# Side-chain replacements in a minibinder for molybdenum cofactor biosynthesis protein B

Our target is bacterial molybdenum cofactor biosynthesis protein B, or possibly one domain of it. The site is mostly helical, bordered by strands and loops, and it mixes charged side chains with nonpolar patches.

The target sequence: MIKTAIVTISDKGSKGERKDETGKVLQDILEKEGYKVEYYKIIPDEINIISGELIKLCDEDKVNLIITNGGTGFSKRDVTPEATEKVIEKHVPGFGEAMRASSLSITPKAILSRGIAGIRKDSLIINLPGSPKAAAENLQAVLGAIPHGIEILLGEASECAR

The starting design, an 86-residue minibinder: SDEPENERLMVLYGAKFEKALAGVLNNKKLSLDEKLDIAAGWLMYFMAQDHPALANALEDGDEKRRVRRQARRFLRRFFKELAARQ

This is the structural model for those sequences.
């Protein structure tokens, strides 16, 4: 069973001032697909806090799949892709390409989404948008690729376990 | 304002999150300054979650900057010690 974390990036959510509908939707989708969502956290739109949390999930908690939602737009506070870039070791641009292609079939505003995906150690990190509908659509667009990607990562981790 | 207590908390939380902080230290893409910024921001956030007096102090911008400078000094020493053990 793949260990999974959901990280909601929201200034208001982190203060308890907003209900995290998106995190709930994403958890339901992932659990139906057989993922074990062991970690769930809401943190503010602060680049250093986001990067630090991603490193903890990868290096200390040994989570294999990290799904973020929020902080992927055009505002000054939207820094999730930049925080993610600081910690990944390999880009996986096909995830972002697939998610934007799917969203572009619905709205040209998908051009403004800046979510990325990448690998750190034995972890795949994928940035989703903040709205429940957009996040669910983007996740569905890439769900089919995630199991094989994780299988490859775990094979590499097995070689290093000695 | 309470520098000795903040230092005590930094020691406790540094030990608690040693593996995560090692991950920051060992990130080859980052300059030392970037490592210190990430580690200080992240550490201060989680310290404040459990310590309301610190959380309240950090609402003041000048105090937040002062505590951040203190955290960066602590983390320079912490990273040096951690690197020596690796």
């Amino acid at each position: 069973m793949i260990k999974t974390a959901i990280v909601t990036i929201s200034d208001k959510g982190s203060k308890g001032e907003r209900k995290d509908e998106t995190g709930k939707v994403l958890q339901d989708i992932l659990e139906k697909e057989g993922y074990k969502v062991e970690y769930y956290k809401i943190i503010p739109d602060e680049i250093n806090i986001i990067s630090g949390e991603l490193i903890k999930l990868c290096d200390e908690d040994k989570v294999n799949l990290i799904i973020t939602n929020g902080g992927t737009g055009f505002s000054k506070r939207d820094v999730t892709p930049e925080a993610t870039e600081k910690v990944i070791e390999k880009h996986v641009p096909g995830f972002g390409e697939a998610m934007r292609a799917s969203s572009l079939s619905i709205t040209p505003k998908a051009i403004l989404s800046r979510g990325i995906a990448g690998i750190r150690k034995d972890s795949l990190i994928i940035n989703l948008p903040g709205s429940p509908k957009a996040a669910a659509e983007n996740l569905q667009a890439v769900l089919g690729a995630i199991p094989h990607g994780i299988e490859i990562l775990l094979g590499e981790a097995s070689e290093c376990a000695r | 304002s309470d520098e000795p207590e903040n230092e005590r908390l930094m020691v406790l939380y540094g030990a608690k999150f040693e593996k995560a902080l090692a991950g920051v230290l060992n990130n080859k893409k980052l300059s030392l300054d970037e490592k210190l910024d990430i580690a200080a921001g992240w550490l201060m956030y989680f310290m404040a979650q459990d310590h309301p007096a610190l959380a309240n102090a950090l609402e003041d911008g000048d105090e937040k900057r002062r505590v951040r400078r203190q955290a960066r000094r602590f983390l320079r020493r912490f990273f040096k010690e951690l690197a020596a053990r690796q």

Binder helix 1 lies against target I55, K56 and E60. The following loop meets target E85, K86 and I88, and binder helix 2 crosses the target surface around N48, I49, G52 and E53. Every structure and outcome here is computed, and none is confirmed by experiment.

## L30G

Binder L30, in the loop, rests against target K86. What would you expect L30G to do to binding, if anything? Probably weaken it greatly, by the prediction, so the start remains the running best.

The mutant cannot be placed reliably on the target. Glycine removes a nonpolar side chain and frees the backbone, and either could unsettle the loop.

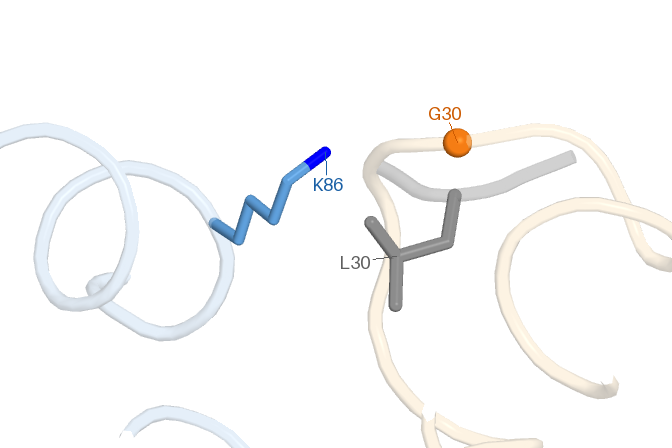
L30G laid onto the earlier design's pose, with the old side chain gray, the new residue orange and target K86 blue. Here and below, any dashes link polar atoms that lie close in one sampled model; the text goes by what most predictions agree on, which may be fewer bonds.

## K16R

Binder K16, in helix 1, only grazes target E60. A quick check on K16R: gain, loss, or wash? A predicted gain, and this mutant becomes the running best.

The arginine holds no consistent contact with the target, so the contacts do not explain the improvement.

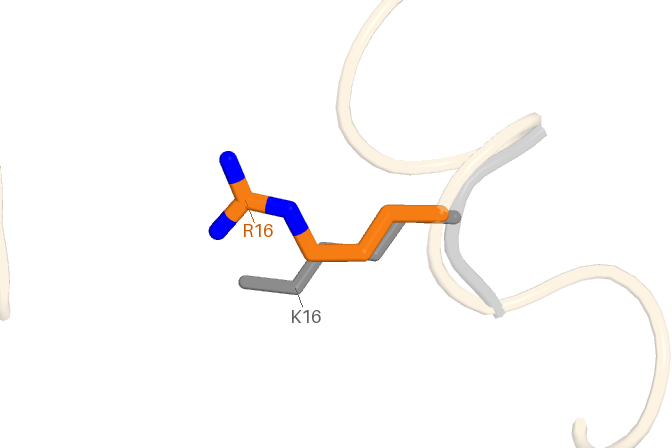
K16R, with no target residue near enough to draw.

## G41I

Binder G41, in helix 2, just brushes target N48 and I49. Does binding get worse or better with G41I? Far worse, the prediction says, and glycine stays.

Isoleucine presses against both residues, and a few contacts form elsewhere, but binder F17, K19 and A20 lose their packing against target K56 and E60. Added bulk here may lever helix 1 away.

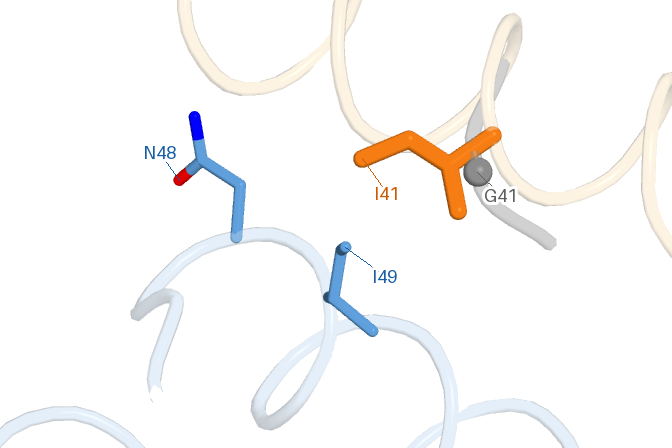
G41I with target N48 and I49, the old binder laid onto the new pose.

## L30F

Return to binder L30 and its contact with target K86. What would you expect of L30F? Predicted binding weakens sharply, and we keep leucine.

The ring reaches target I55 as well as K86, so touching more is no guarantee of improvement. With glycine also faring badly, the position seems to suit leucine's particular size and shape.

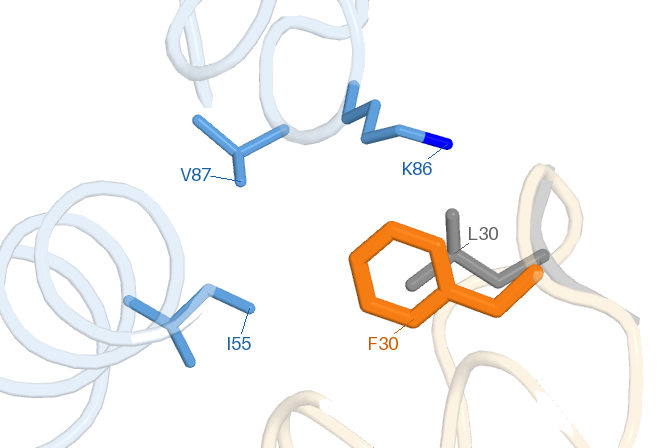
L30F with target I55, K86 and V87.

## K29R

In the loop, binder K29 forms a salt bridge with target E85 and hydrogen bonds to the backbone of E85 and I88. Is K29R a gain, a loss, or a wash? A large computed loss, so lysine remains.

No dependable bound arrangement emerges. Arginine preserves the positive charge, and without contacts to inspect, the cause stays uncertain.

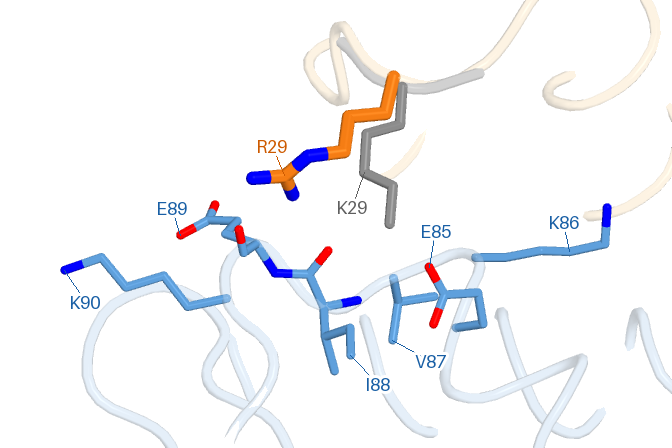
K29R laid onto the earlier design's pose, with target residues E85 through K90.

## F17H

Binder F17, in helix 1, leans on target K56. Can you tell me whether binding gets worse or better with F17H? Better, as modelled, and the running best becomes K16R/F17H.

Histidine instead lies against target E60 and hydrogen bonds to it. Binder A20 also gains packing with E60, while binder W42 loses touch with target I49. A ring that can donate a hydrogen bond plausibly suits this acidic neighbour.

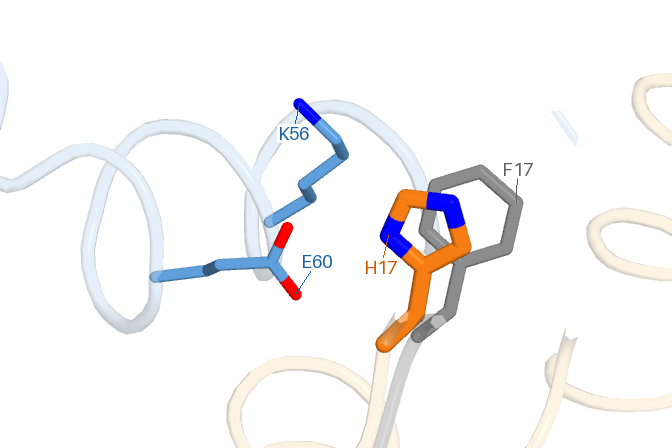
F17H with target K56 and E60.

## W42Y

Binder W42, in helix 2, covers target G52, E53 and K56 and hydrogen bonds to E53. What should W42Y do to binding? Weaken it greatly, according to the prediction, so tryptophan stays.

The mutant's position on the target is uncertain. Target G52 has no side chain, and the space it leaves may suit tryptophan's broad double ring better than tyrosine's single one.

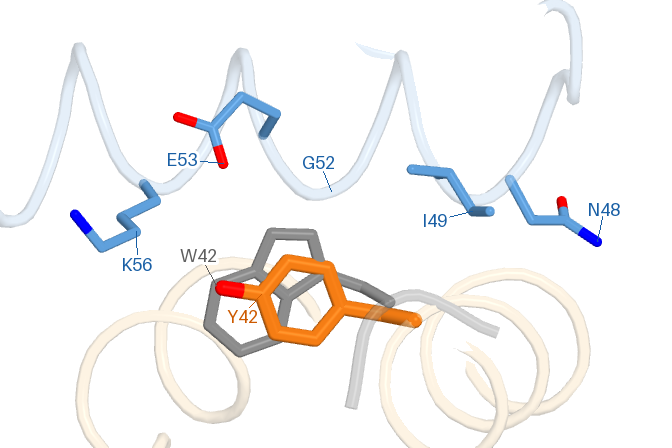
W42Y with target N48, I49, G52, E53 and K56.

## N27T

Binder N27, in the loop, hydrogen bonds to the backbone of target K86. Your call on N27T: gain, loss, or wash? A computed gain, making K16R/F17H/N27T the running best.

Threonine bonds to target R120 instead, and binder K29 now settles against target K86. The compact hydroxyl-bearing side chain may seat the loop more snugly.

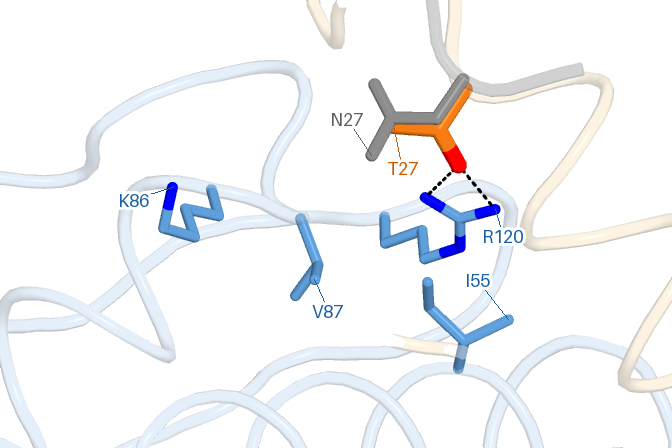
N27T with target I55, K86, V87 and R120.

## I38W

Binder I38, in helix 2, sits against target N48 and S51. Is binding worse or better with I38W? It is predicted to be much worse, and the running best stands.

Tryptophan adds target I47 and K86 to those contacts, but binder W42 loses its hold on target E53, and binder F46 leaves target K41. As with G41I, local bulk seems to displace useful contacts elsewhere.

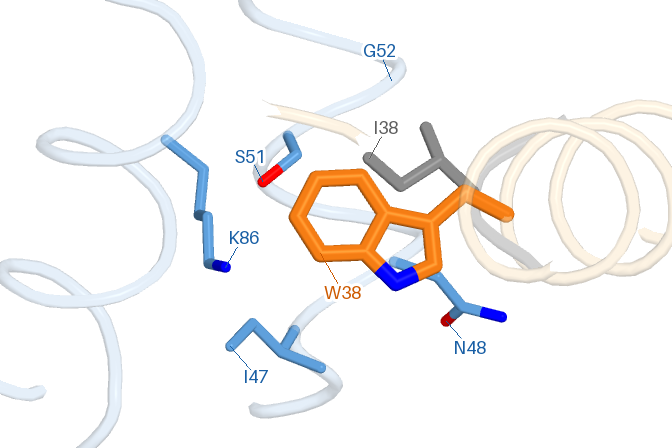
I38W with target I47, N48, S51, G52 and K86.

## K19M

Binder K19, in helix 1, lies alongside target E60. What would you expect K19M to do, if anything? Next to nothing, by the prediction, so we keep lysine.

Methionine makes the same contact without a charge, which suggests that attraction to the glutamate matters little from this position.

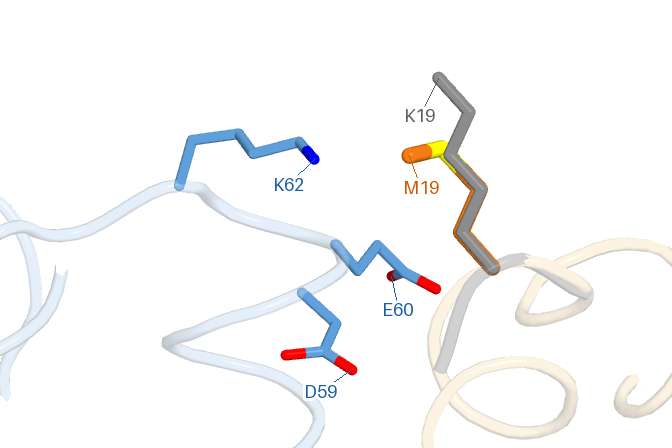
K19M with target D59, E60 and K62.

## Y45K

Binder Y45, in helix 2, rests on target P44 and I49. Gain, loss, or wash for Y45K? A large predicted loss, and tyrosine stays.

Lysine gives up that nonpolar patch and brings its positive charge near that of target K41. Despite some new contacts, hydrogen bonds from binder A20 and W42 to target E60 and E53 disappear. Lost packing and repulsion probably both contribute.

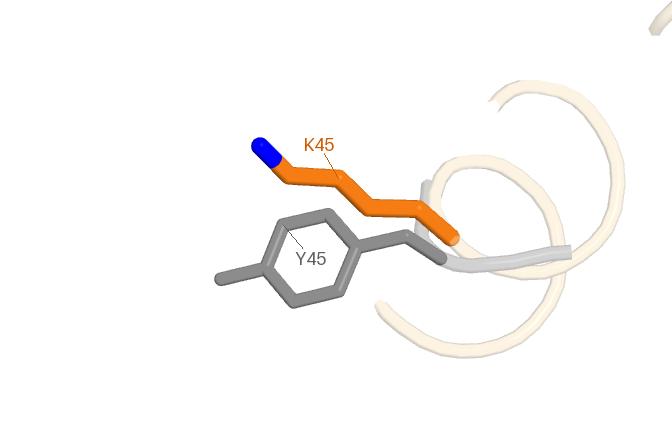
Y45K, the old binder laid onto the new pose, with no target residue near enough to draw.

## I38V

Consider again binder I38, against target N48 and S51. Does binding get worse or better with I38V? Most likely neither, as modelled, and isoleucine is retained.

Valine keeps only the contact with target S51. Its similar branched shape apparently serves, without the crowding that tryptophan may cause.

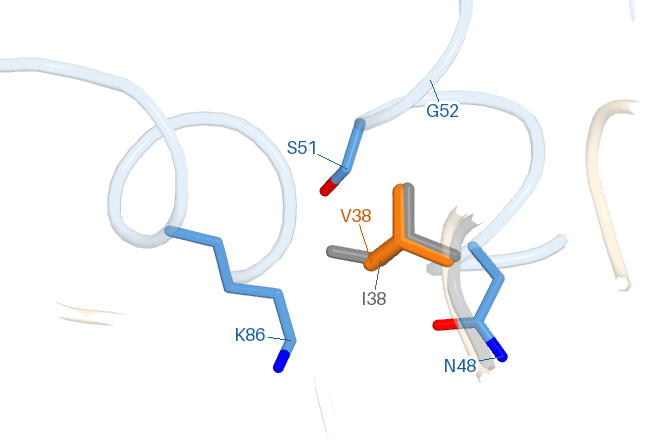
I38V with target N48, S51, G52 and K86.

## W42Y with N27T in place

Binder W42 still spans target G52, E53 and K56, bonding to E53. What would you expect W42Y to do now? Weaken predicted binding, so the running best is unchanged.

Tyrosine touches only target G52, and binder H17 loses its hydrogen bond to target E60, among other shifts. This supports the idea that the smaller ring cannot cover tryptophan's patch.

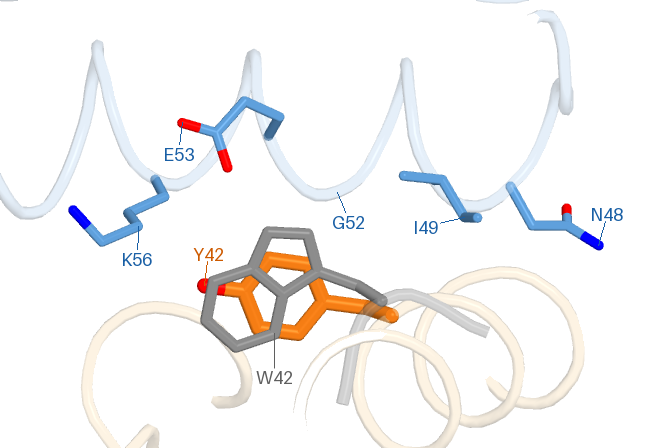
W42Y with target N48, I49, G52, E53 and K56.

## F46V

Binder F46, in helix 2, now contacts target K41 and E53. A quick check on F46V: gain, loss, or wash? A computed wash, and phenylalanine stays.

Valine has no stable target contact, while binder Y45 picks up target I43. Either the ring contributes little or its neighbour compensates.

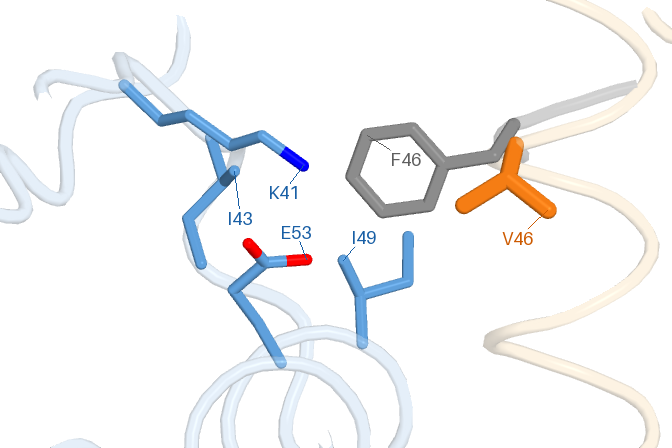
F46V with target K41, I43, I49 and E53.

## K29R with F17H/N27T in place

Binder K29 retains its bonds to target E85 and I88 and also touches K86. Is binding worse or better with K29R here? Neither, the prediction suggests, so lysine remains.

Arginine reproduces the salt bridge and backbone hydrogen bonds, though not the packing with target K86. The same replacement fared far worse before F17H/N27T, so its effect may depend on the surrounding sequence.

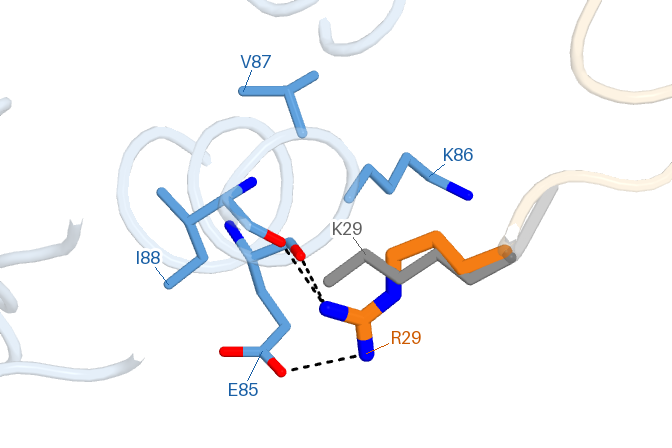
K29R with target E85, K86, V87 and I88.

## K16R/F17H/N27T

The best design overall carries K16R/F17H/N27T. Its interface is modelled with confidence, and its predicted binding is far better than the start's.

Its sequence: SDEPENERLMVLYGARHEKALAGVLNTKKLSLDEKLDIAAGWLMYFMAQDHPALANALEDGDEKRRVRRQARRFLRRFFKELAARQ

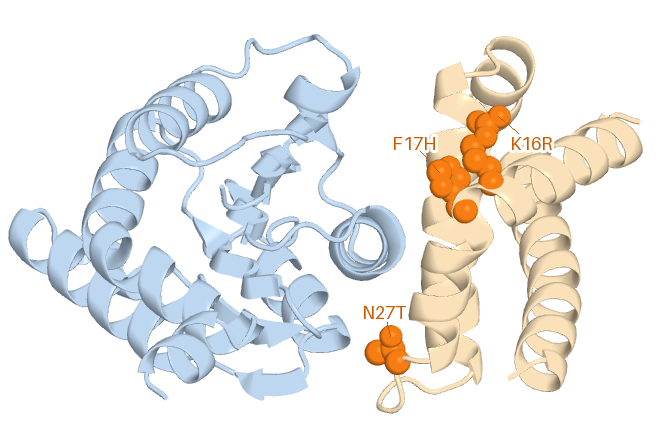
The whole final complex, target pale blue and binder pale orange, with the K16R/F17H/N27T side chains as orange spheres.

So what does this target want from a binder? Along binder helix 1, the predictions favor histidine at 17, hydrogen bonding to target E60, and arginine at 16, for reasons the contacts leave open. In the binder loop they favor threonine at 27 for target R120 and leucine at 30 against target K86. Position 29 offers a positive hydrogen bond donor to target E85 and I88, with lysine the more dependable choice.

On binder helix 2, they favor a modest branched side chain at 38, glycine at 41, tryptophan at 42 over target G52, E53 and K56, and tyrosine at 45 on target P44 and I49. Binder positions 19 and 46 look more forgiving, accepting methionine and valine respectively.

The predictions argue against added bulk at binder positions 30, 38 and 41, glycine at 30, a smaller ring at 42, and a positive charge at 45 near target K41.